Designing a minibinder against a bacterial NifU family protein

A lone cysteine, set on a loop among helices, is the most distinctive residue of the site we are looking at. It belongs to our target, a bacterial SUF system NifU family Fe-S cluster assembly protein.

Here is the target: MSLEGLYQEIILDHYKAPRNRGSVENPDIDIFESNPLCGDEIRIQAKLDGRTIQDIRFEGKGCSISLASASMMTEALKGHAHDHAHKYIDGIKAMMHGEDKLNDEELGDMEALKGVADFPARVKCALLAWTTLEKALNDRAARKG

And here is the starting design, a three-helix minibinder of 63 residues: GMTYEEKFQRALEIIREYHRKNGLSPSTRAMAFLDVFDELVKRRGPDYEDAAYEALKRVLKEQ

Computed backbone of the complex, before any changes:
Amino acid sequence: MSLEGLYQEIILDHYKAPRNRGSVENPDIDIFESNPLCGDEIRIQAKLDGRTIQDIRFEGKGCSISLASASMMTEALKGHAHDHAHKYIDGIKAMMHGEDKLNDEELGDMEALKGVADFPARVKCALLAWTTLEKALNDRAARKG
Amino acid sequence: GMTYEEKFQRALEIIREYHRKNGLSPSTRAMAFLDVFDELVKRRGPDYEDAAYEALKRVLKEQ
Repeated sequence: MSLEGLYQEIILDHYKAPRNRGSVENPDIDIFESNPLCGDEIRIQAKLDGRTIQDIRFEGKGCSISLASASMMTEALKGHAHDHAHKYIDGIKAMMHGEDKLNDEELGDMEALKGVADFPARVKCALLAWTTLEKALNDRAARKG
Repeated sequence: GMTYEEKFQRALEIIREYHRKNGLSPSTRAMAFLDVFDELVKRRGPDYEDAAYEALKRVLKEQ
């Protein structure tokens, strides 16, 4: 099996068996965004405990890439601090521009998204969940400040 | 309506034909399979999803 074939199987696994799909009771973060180019939609809900993302879940409809990326994001960020979230958001955005800011251990399944960088039309699919969460974190920081 | 096996065989046909027409480079070919899968599910509805998923897995193993 080729490396590209393995990446597609990882994406399809996250699409078919998404991690953390669902809703959060009394969420601290509740944000919805769509990709106007393809009509993908995502809602992200999170519960915060201080500076920690205690729970994070998503709902959505759309292409395999956008939903798989959301699944990967929730798995990578659940239980971790806000600084960890910002690091990974920046890392995935950088990867879409061909930059390697996260190593293989930090990437895990998200390495499967590397190939999307060669397809500008699908980059927004891969980033939708990540930019949605970033917006929510930034909006929350602005309200607190 | 179509049985699961009929949907699976039809999905195989579509994915293989798209691959033949569109797969030129390894990276282009890889994304084309996901594009075909997403389009199958979108156009034919969720009852095709399981069959299309298994058909795509079959084609990926052939690579």

Every structure and every outcome we discuss comes from computation, and none from a laboratory measurement. We compare each variant with the baseline, meaning the best design so far. At first that is the starting design, which cannot be placed on the target with any confidence.

1. We flag p.Tyr53Arg as probably looser than the baseline in the prediction. It trades an aromatic ring in the binder's third helix for a positive charge. Neither version settles into a reliable pose, so we have no contacts to explain the difference, and we keep the tyrosine.

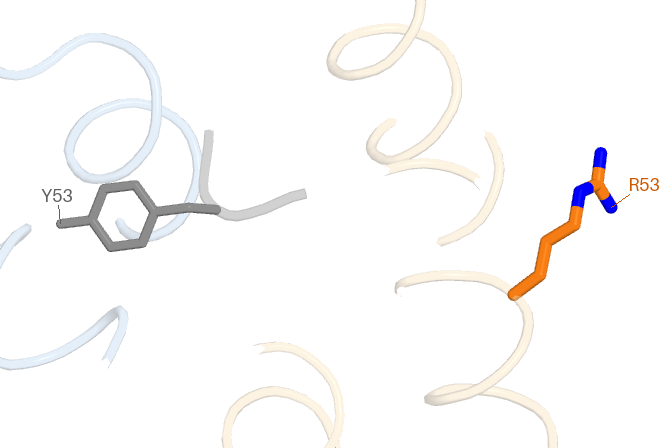
The binder's p.Tyr53Arg, with the old side chain gray and the new one orange; target residues are blue in these close-ups, though none is near enough to appear here. Only one of the repeated predictions is pictured each time, with dashes for its possible hydrogen bonds; the text counts only contacts that most of the models share.

2. For p.Phe33Thr together with p.Phe37Ile, predicted affinity declines from the baseline. Two rings on the binder's second helix give way to smaller, beta-branched side chains, and the pose is uncertain before and after. Lost hydrophobic surface or a less stable helix could be responsible, but we cannot separate the two substitutions. Both are dropped.

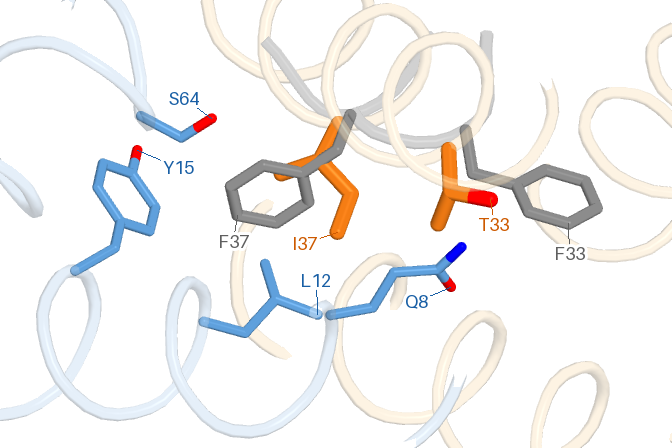
The binder's p.Phe33Thr and p.Phe37Ile, with target Gln8, Leu12, Tyr15 and Ser64.

3. The p.Ala30Leu substitution is predicted to enhance affinity for the target. Where we had no dependable placement, we now have one, with Leu30 on the binder's second helix resting against target Tyr7, Gln8 and Ile11. Leucine plausibly reaches an aromatic and aliphatic patch that alanine is too short to cover. This variant becomes the baseline.

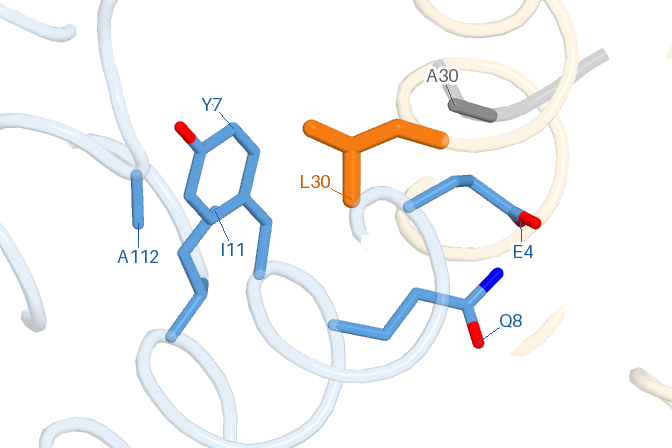
The binder's p.Ala30Leu, with target Glu4, Tyr7, Gln8, Ile11 and Ala112.

4. The prediction flags p.Val41Lys as probably looser than the baseline. Val41, on the binder's second helix, has no lasting contact with the target, and with a long, charged lysine there the whole pose becomes uncertain. The contacts offer no explanation, and the baseline stands.

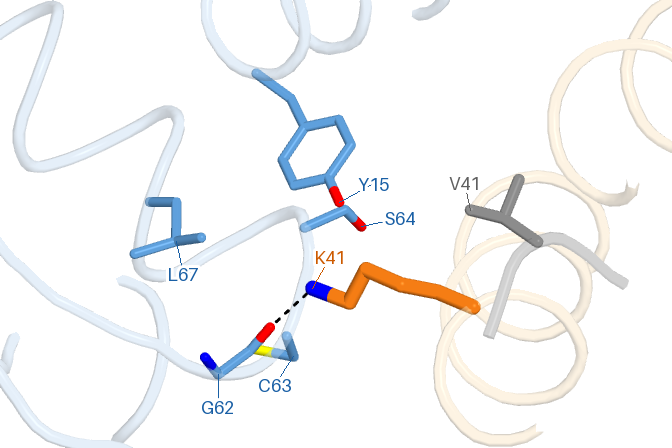
The binder's p.Val41Lys, with target Tyr15, Gly62, Cys63, Ser64 and Leu67.

5. For p.Phe8Tyr, computed affinity falls far below the baseline. Phe8, on the binder's first helix, lies against target Leu12, whereas the tyrosine variant finds no reliable pose. The only addition is a hydroxyl, so we might infer that this spot has little room for a polar group. Phenylalanine stays.

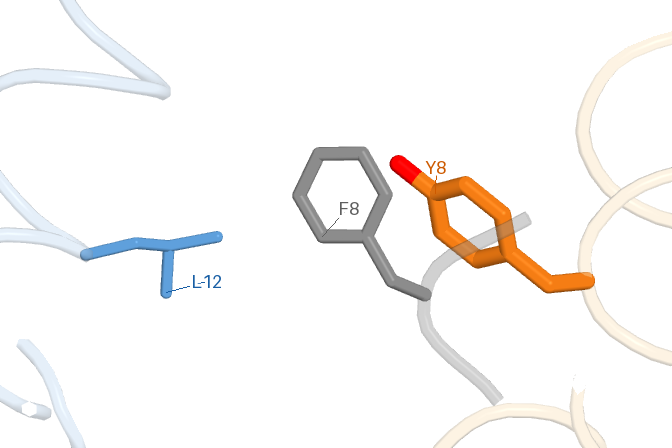
The binder's p.Phe8Tyr, with target Leu12.

6. The p.Arg58Glu substitution is roughly neutral for predicted affinity. It reverses a charge on the binder's third helix, but neither side chain makes a consistent target contact, which may be why it matters so little in this particular baseline. We carry on with arginine.

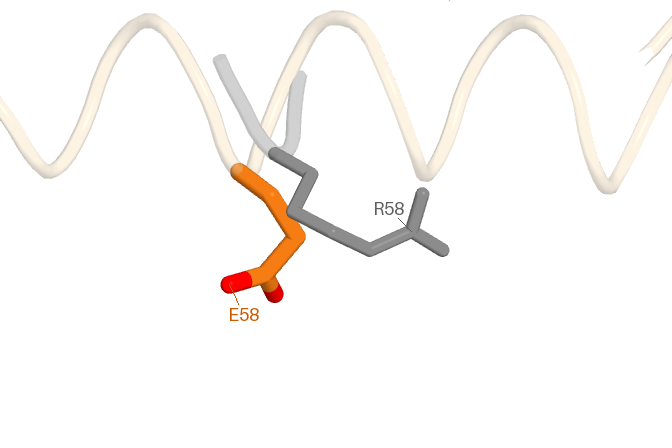
The binder's p.Arg58Glu, with no target residue close enough to draw.

7. We flag p.Met31Ile as probably much looser than the baseline, as modelled. Met31, on the binder's second helix, nestles among target Ile65, Val116, Phe119 and Arg122. With isoleucine, confidence in the pose disappears. Both residues are hydrophobic, so shape is the likely issue: methionine can bend between neighbors where a shorter, branched side chain cannot. We keep methionine.

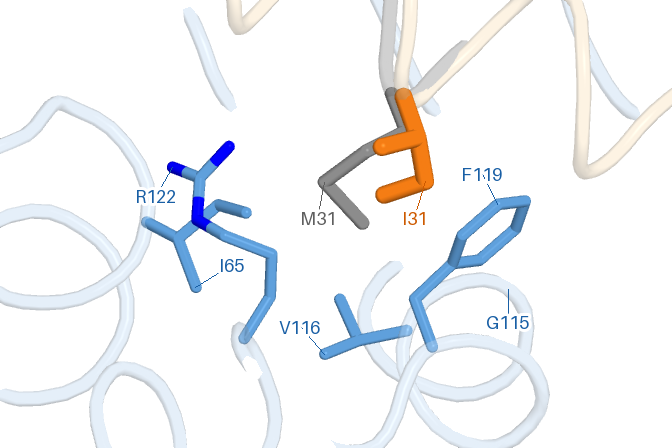
The binder's p.Met31Ile, with target Ile65, Gly115, Val116, Phe119 and Arg122.

8. With p.Pro26Ala, expected affinity declines from the baseline. Pro26 sits at the beginning of the binder's second helix and leans on target Glu4, while the alanine variant cannot be placed reliably. Proline often suits the first turn of a helix, and its rigidity may help position this one. It stays.

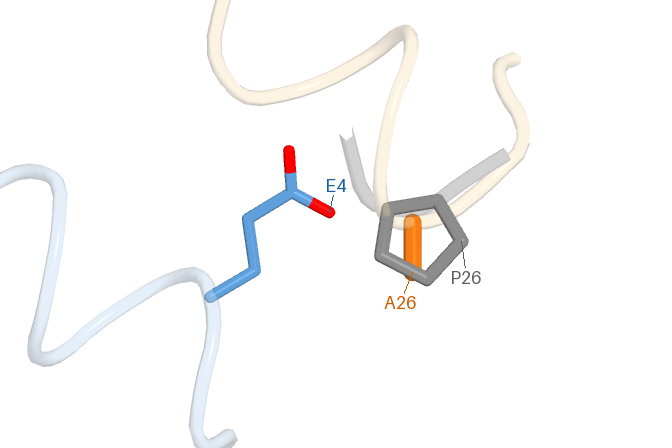
The binder's p.Pro26Ala, with target Glu4.

9. The p.Gln63Leu substitution reduces predicted affinity for the target. Gln63, the binder's last residue, rests on target Phe119. You might expect leucine to suit that ring, yet it makes no stable contact. Binder Val59 also leaves target Phe119, and binder Glu62 loses its salt bridge to target Arg122. The end of the chain seems to disengage, and we retain glutamine.

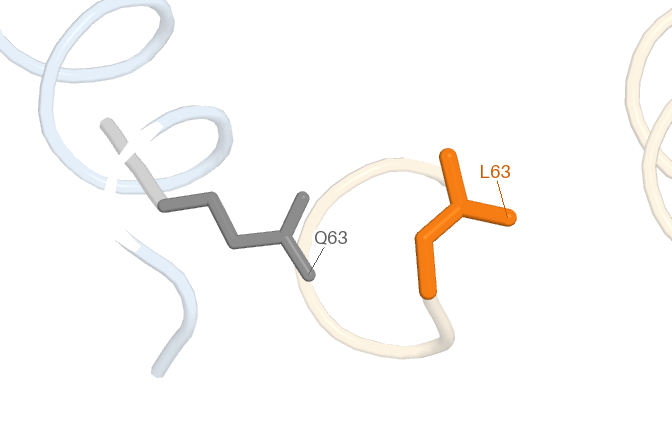
The binder's p.Gln63Leu, with no target residue within drawing distance.

10. The prediction flags p.Thr3Ser with p.Val41Lys as probably tighter than the baseline. Binder position 3, in a loop, has no regular target contact before or after. Lys41, unlike the valine, lies along target Tyr15 and hydrogen bonds to it and to the backbone of target Gly62, a good use of lysine's long stem and polar tip. Binder Phe37 picks up target Ser64, and binder Asp38 and Glu49 form salt bridges with target Arg122 and Lys16, respectively. Meanwhile, binder Phe8, Val59 and Glu62 lose their respective links to target Leu12, Phe119 and Arg122. Remember that the lysine alone does worse on this same baseline, so the serine appears to matter, although the contacts do not show how. Both substitutions enter the baseline.

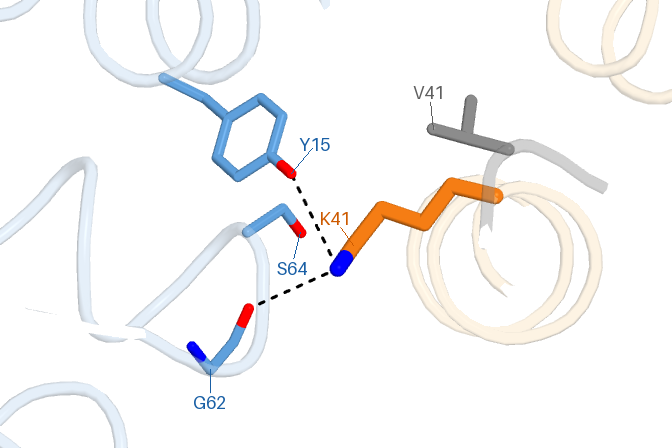
The binder's p.Val41Lys, with target Tyr15, Gly62 and Ser64.

11. For p.Arg29Val, modelled affinity improves on the baseline. Arg29, on the binder's second helix, both touches target Glu4 and forms a salt bridge with it, and valine keeps only the packing. Around it, binder Phe8 regains target Leu12, binder Ser27 meets target Asp118, and binder Phe33 moves from target Leu12 to Glu4. Binder Met31 and Phe37 give up target Ile65 and Ser64, respectively. Perhaps the compact side chain lets the helix seat in a way that is worth more than the salt bridge. We carry valine forward.

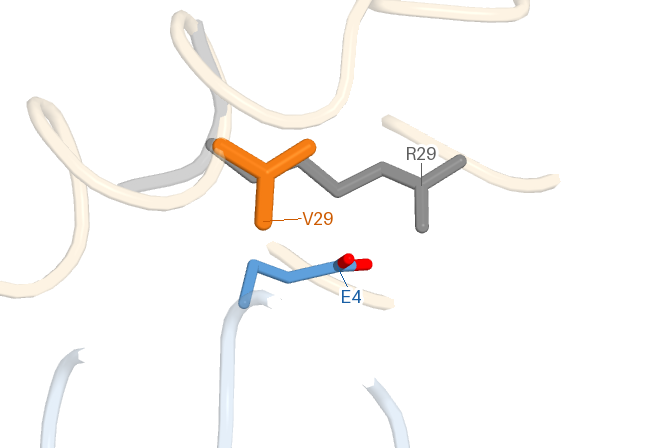
The binder's p.Arg29Val, with target Glu4.

12. The p.Lys7Ala and p.Arg58Glu substitutions together sharply reduce predicted affinity. Binder position 7, on the first helix, holds no target contact either way. Binder Arg58 now grazes target Arg122, and glutamate loses that touch. The pose shifts: binder Tyr18 reaches target Phe119, binder Met31 regains target Ile65, and binder Phe33 swaps target Glu4 for Leu12, which binder Phe8 and Leu34 both leave. This variant alone cannot tell us which substitution is responsible, and we keep neither.

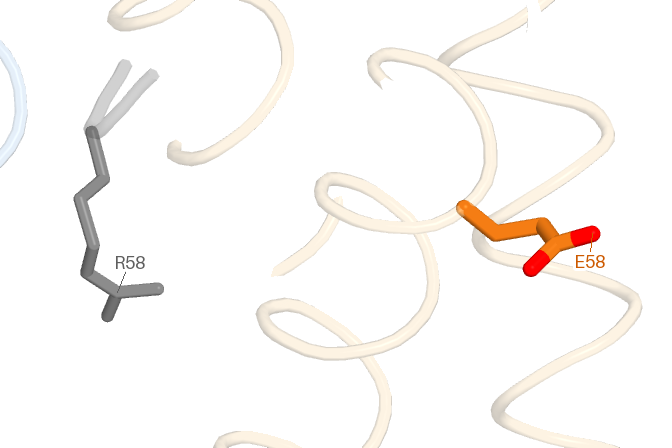
The binder's p.Arg58Glu, with no target residue near enough to show.

13. We flag p.Arg58Met as probably far looser than the baseline in the prediction. Methionine is long but uncharged, and it loses arginine's glancing contact with target Arg122. Again binder Phe8 and Leu34 leave target Leu12, as binder Phe33 moves there from target Glu4. Binder Pro26 and Met31 gain packing against target Glu4 and Ile65, respectively. Arginine may help sustain this baseline's arrangement, but its faint contact hardly explains so large a loss. It stays.

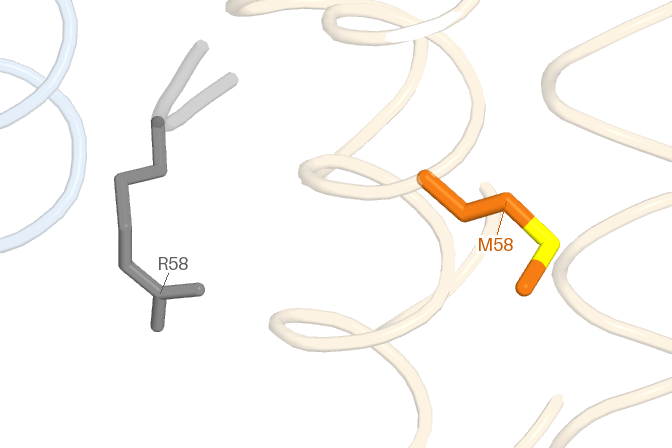
The binder's p.Arg58Met, with no target residue close enough to draw.

14. For p.Phe8Tyr on the present baseline, predicted affinity declines steeply. This time we have a pose to inspect, and the tyrosine fails to keep phenylalanine's contact with target Leu12. Binder Leu34 loses that residue too, and binder Glu62 loses a salt bridge to target Arg122. Binder Phe33 moves from target Glu4 to Leu12, while binder Tyr18 and Met31 gain target Phe119 and Ile65, respectively. Two backgrounds now suggest that the hydroxyl is unwelcome, so phenylalanine remains.

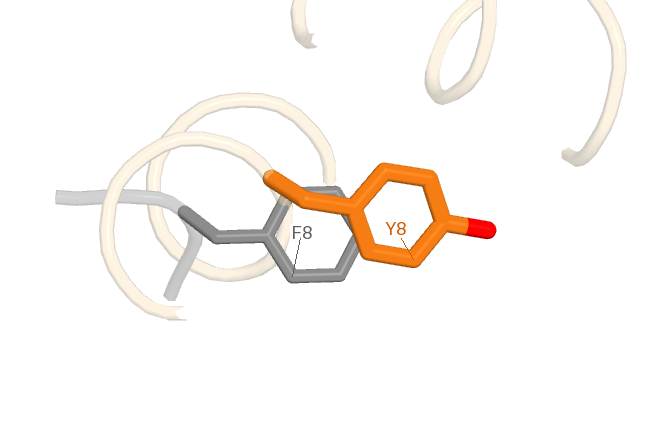
The binder's p.Phe8Tyr, with no target residue within drawing distance.

15. The p.Pro26Asp substitution is expected to reduce affinity greatly. Proline only brushes target Glu4 in this baseline, whereas aspartate presses against it, bringing two negative charges together. Binder Phe33 loses target Glu4, and binder Met31 exchanges target Arg122 for Ile65. Repulsion probably contributes, but since alanine also does worse here, losing proline may be a cost in itself. We keep proline.

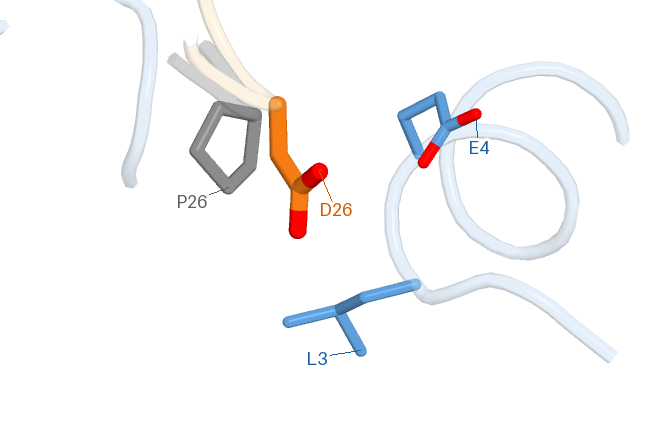
The binder's p.Pro26Asp, with target Leu3 and Glu4.

16. The prediction flags p.Lys41Met as probably much looser than the baseline. Binder Lys41 lies against target Tyr15 and hydrogen bonds to it, and with methionine no trustworthy pose remains. Methionine offers a similar stem without the amino group, which suggests that the charged tip matters in this design, even though lysine was not enough by itself earlier. Lysine stays.

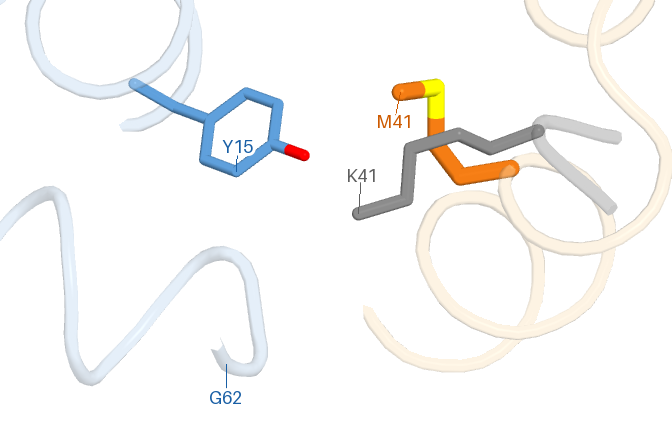
The binder's p.Lys41Met, with target Tyr15 and Gly62.

17. With p.His19Ser, computed affinity drops far below the baseline. His19, on the binder's first helix, makes only marginal contact with target Glu4, yet serine leaves the placement uncertain. That contact explains little. The ring may instead help hold the binder's own helices together, and we retain it.

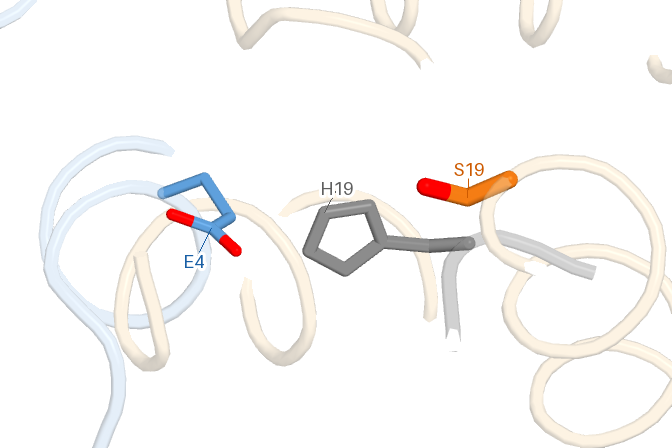
The binder's p.His19Ser, with target Glu4.

18. The p.Arg58Glu substitution, alone on the present baseline, greatly reduces predicted affinity. The light touch on target Arg122 disappears and the binder shifts. Binder Phe8, Phe33 and Phe37 lose target Leu12, Glu4 and Lys16, respectively, while binder Met31 gains target Ile65 and binder Asp38 forms a salt bridge with target Arg122. So this substitution is costly without p.Lys7Ala, although it was neutral in an earlier design. Simple charge pairing would favor glutamate near an arginine, so I infer an indirect effect that depends on how the binder is seated. Arginine stays.

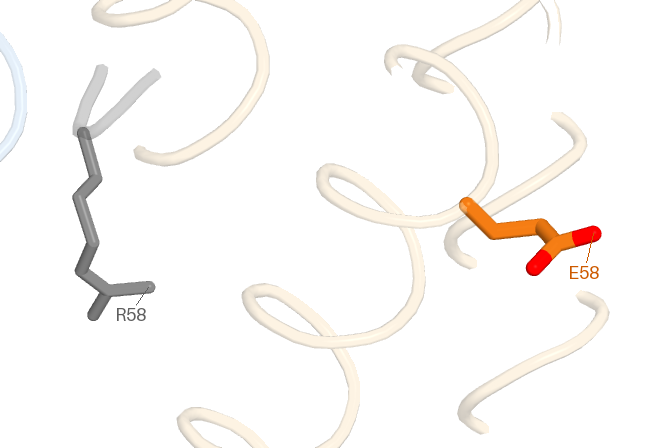
The binder's p.Arg58Glu, with no target residue near enough to appear.

19. We flag p.Leu12Gln as probably far looser than the baseline, as modelled. This is the binder's own Leu12, on its first helix, and it only skims target Gln8. With glutamine, the pose is no longer dependable. So slight a contact is a poor explanation, and a polar side chain may instead disturb the binder's hydrophobic core. We keep leucine.

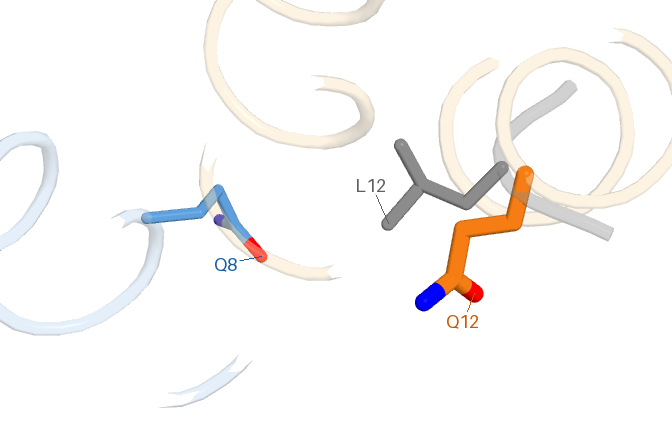
The binder's p.Leu12Gln, with target Gln8.

The best design overall is therefore variant 11, carrying p.Thr3Ser, p.Arg29Val, p.Ala30Leu and p.Val41Lys. It is predicted to bind far better than the starting design, and its interface is modelled with confidence.

Here is its sequence: GMSYEEKFQRALEIIREYHRKNGLSPSTVLMAFLDVFDELKKRRGPDYEDAAYEALKRVLKEQ

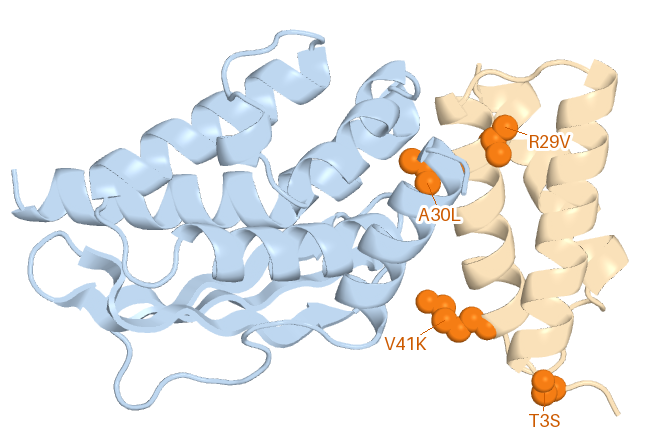
The whole final complex, with the target pale blue, the binder pale orange and the side chains that differ from the start as orange spheres.

So what does this target want from a binder? The predictions favor a helix with a broad hydrophobic face. On the binder's second helix, Leu30 covers target Tyr7, Gln8 and Ile11, and a flexible Met31 fits among target Val116, Phe119 and Arg122. Binder Leu34 meets target Gln8, Ile11, Leu12 and Ile65. Aromatic rings extend that face: binder Phe33 lies on target Glu4 and Gln8, binder Phe37 on target Leu12, Tyr15 and Lys16, and binder Phe8, from the first helix, on target Leu12. Beside target Glu4, a compact valine at binder position 29 is preferred to arginine.

Around that face, the favored design places polar side chains. Binder Lys41, which arrives together with Ser3, hydrogen bonds to target Tyr15, and binder Gln63 rests on target Phe119. Binder Ser27 hydrogen bonds to target Asp118, and binder Asp35 and Glu62 pair with target Arg122, although no variant tests those three binder positions.

In the binder, the predictions argue against a hydroxyl on the ring at position 8, beta branching at 31, an acid or alanine in place of Pro26, and hydrophobic replacements for Lys41 or Gln63. They also favor keeping binder Leu12, His19 and, in the final arrangement, Arg58. Each hardly reaches the target, yet replacing it carries a large predicted cost.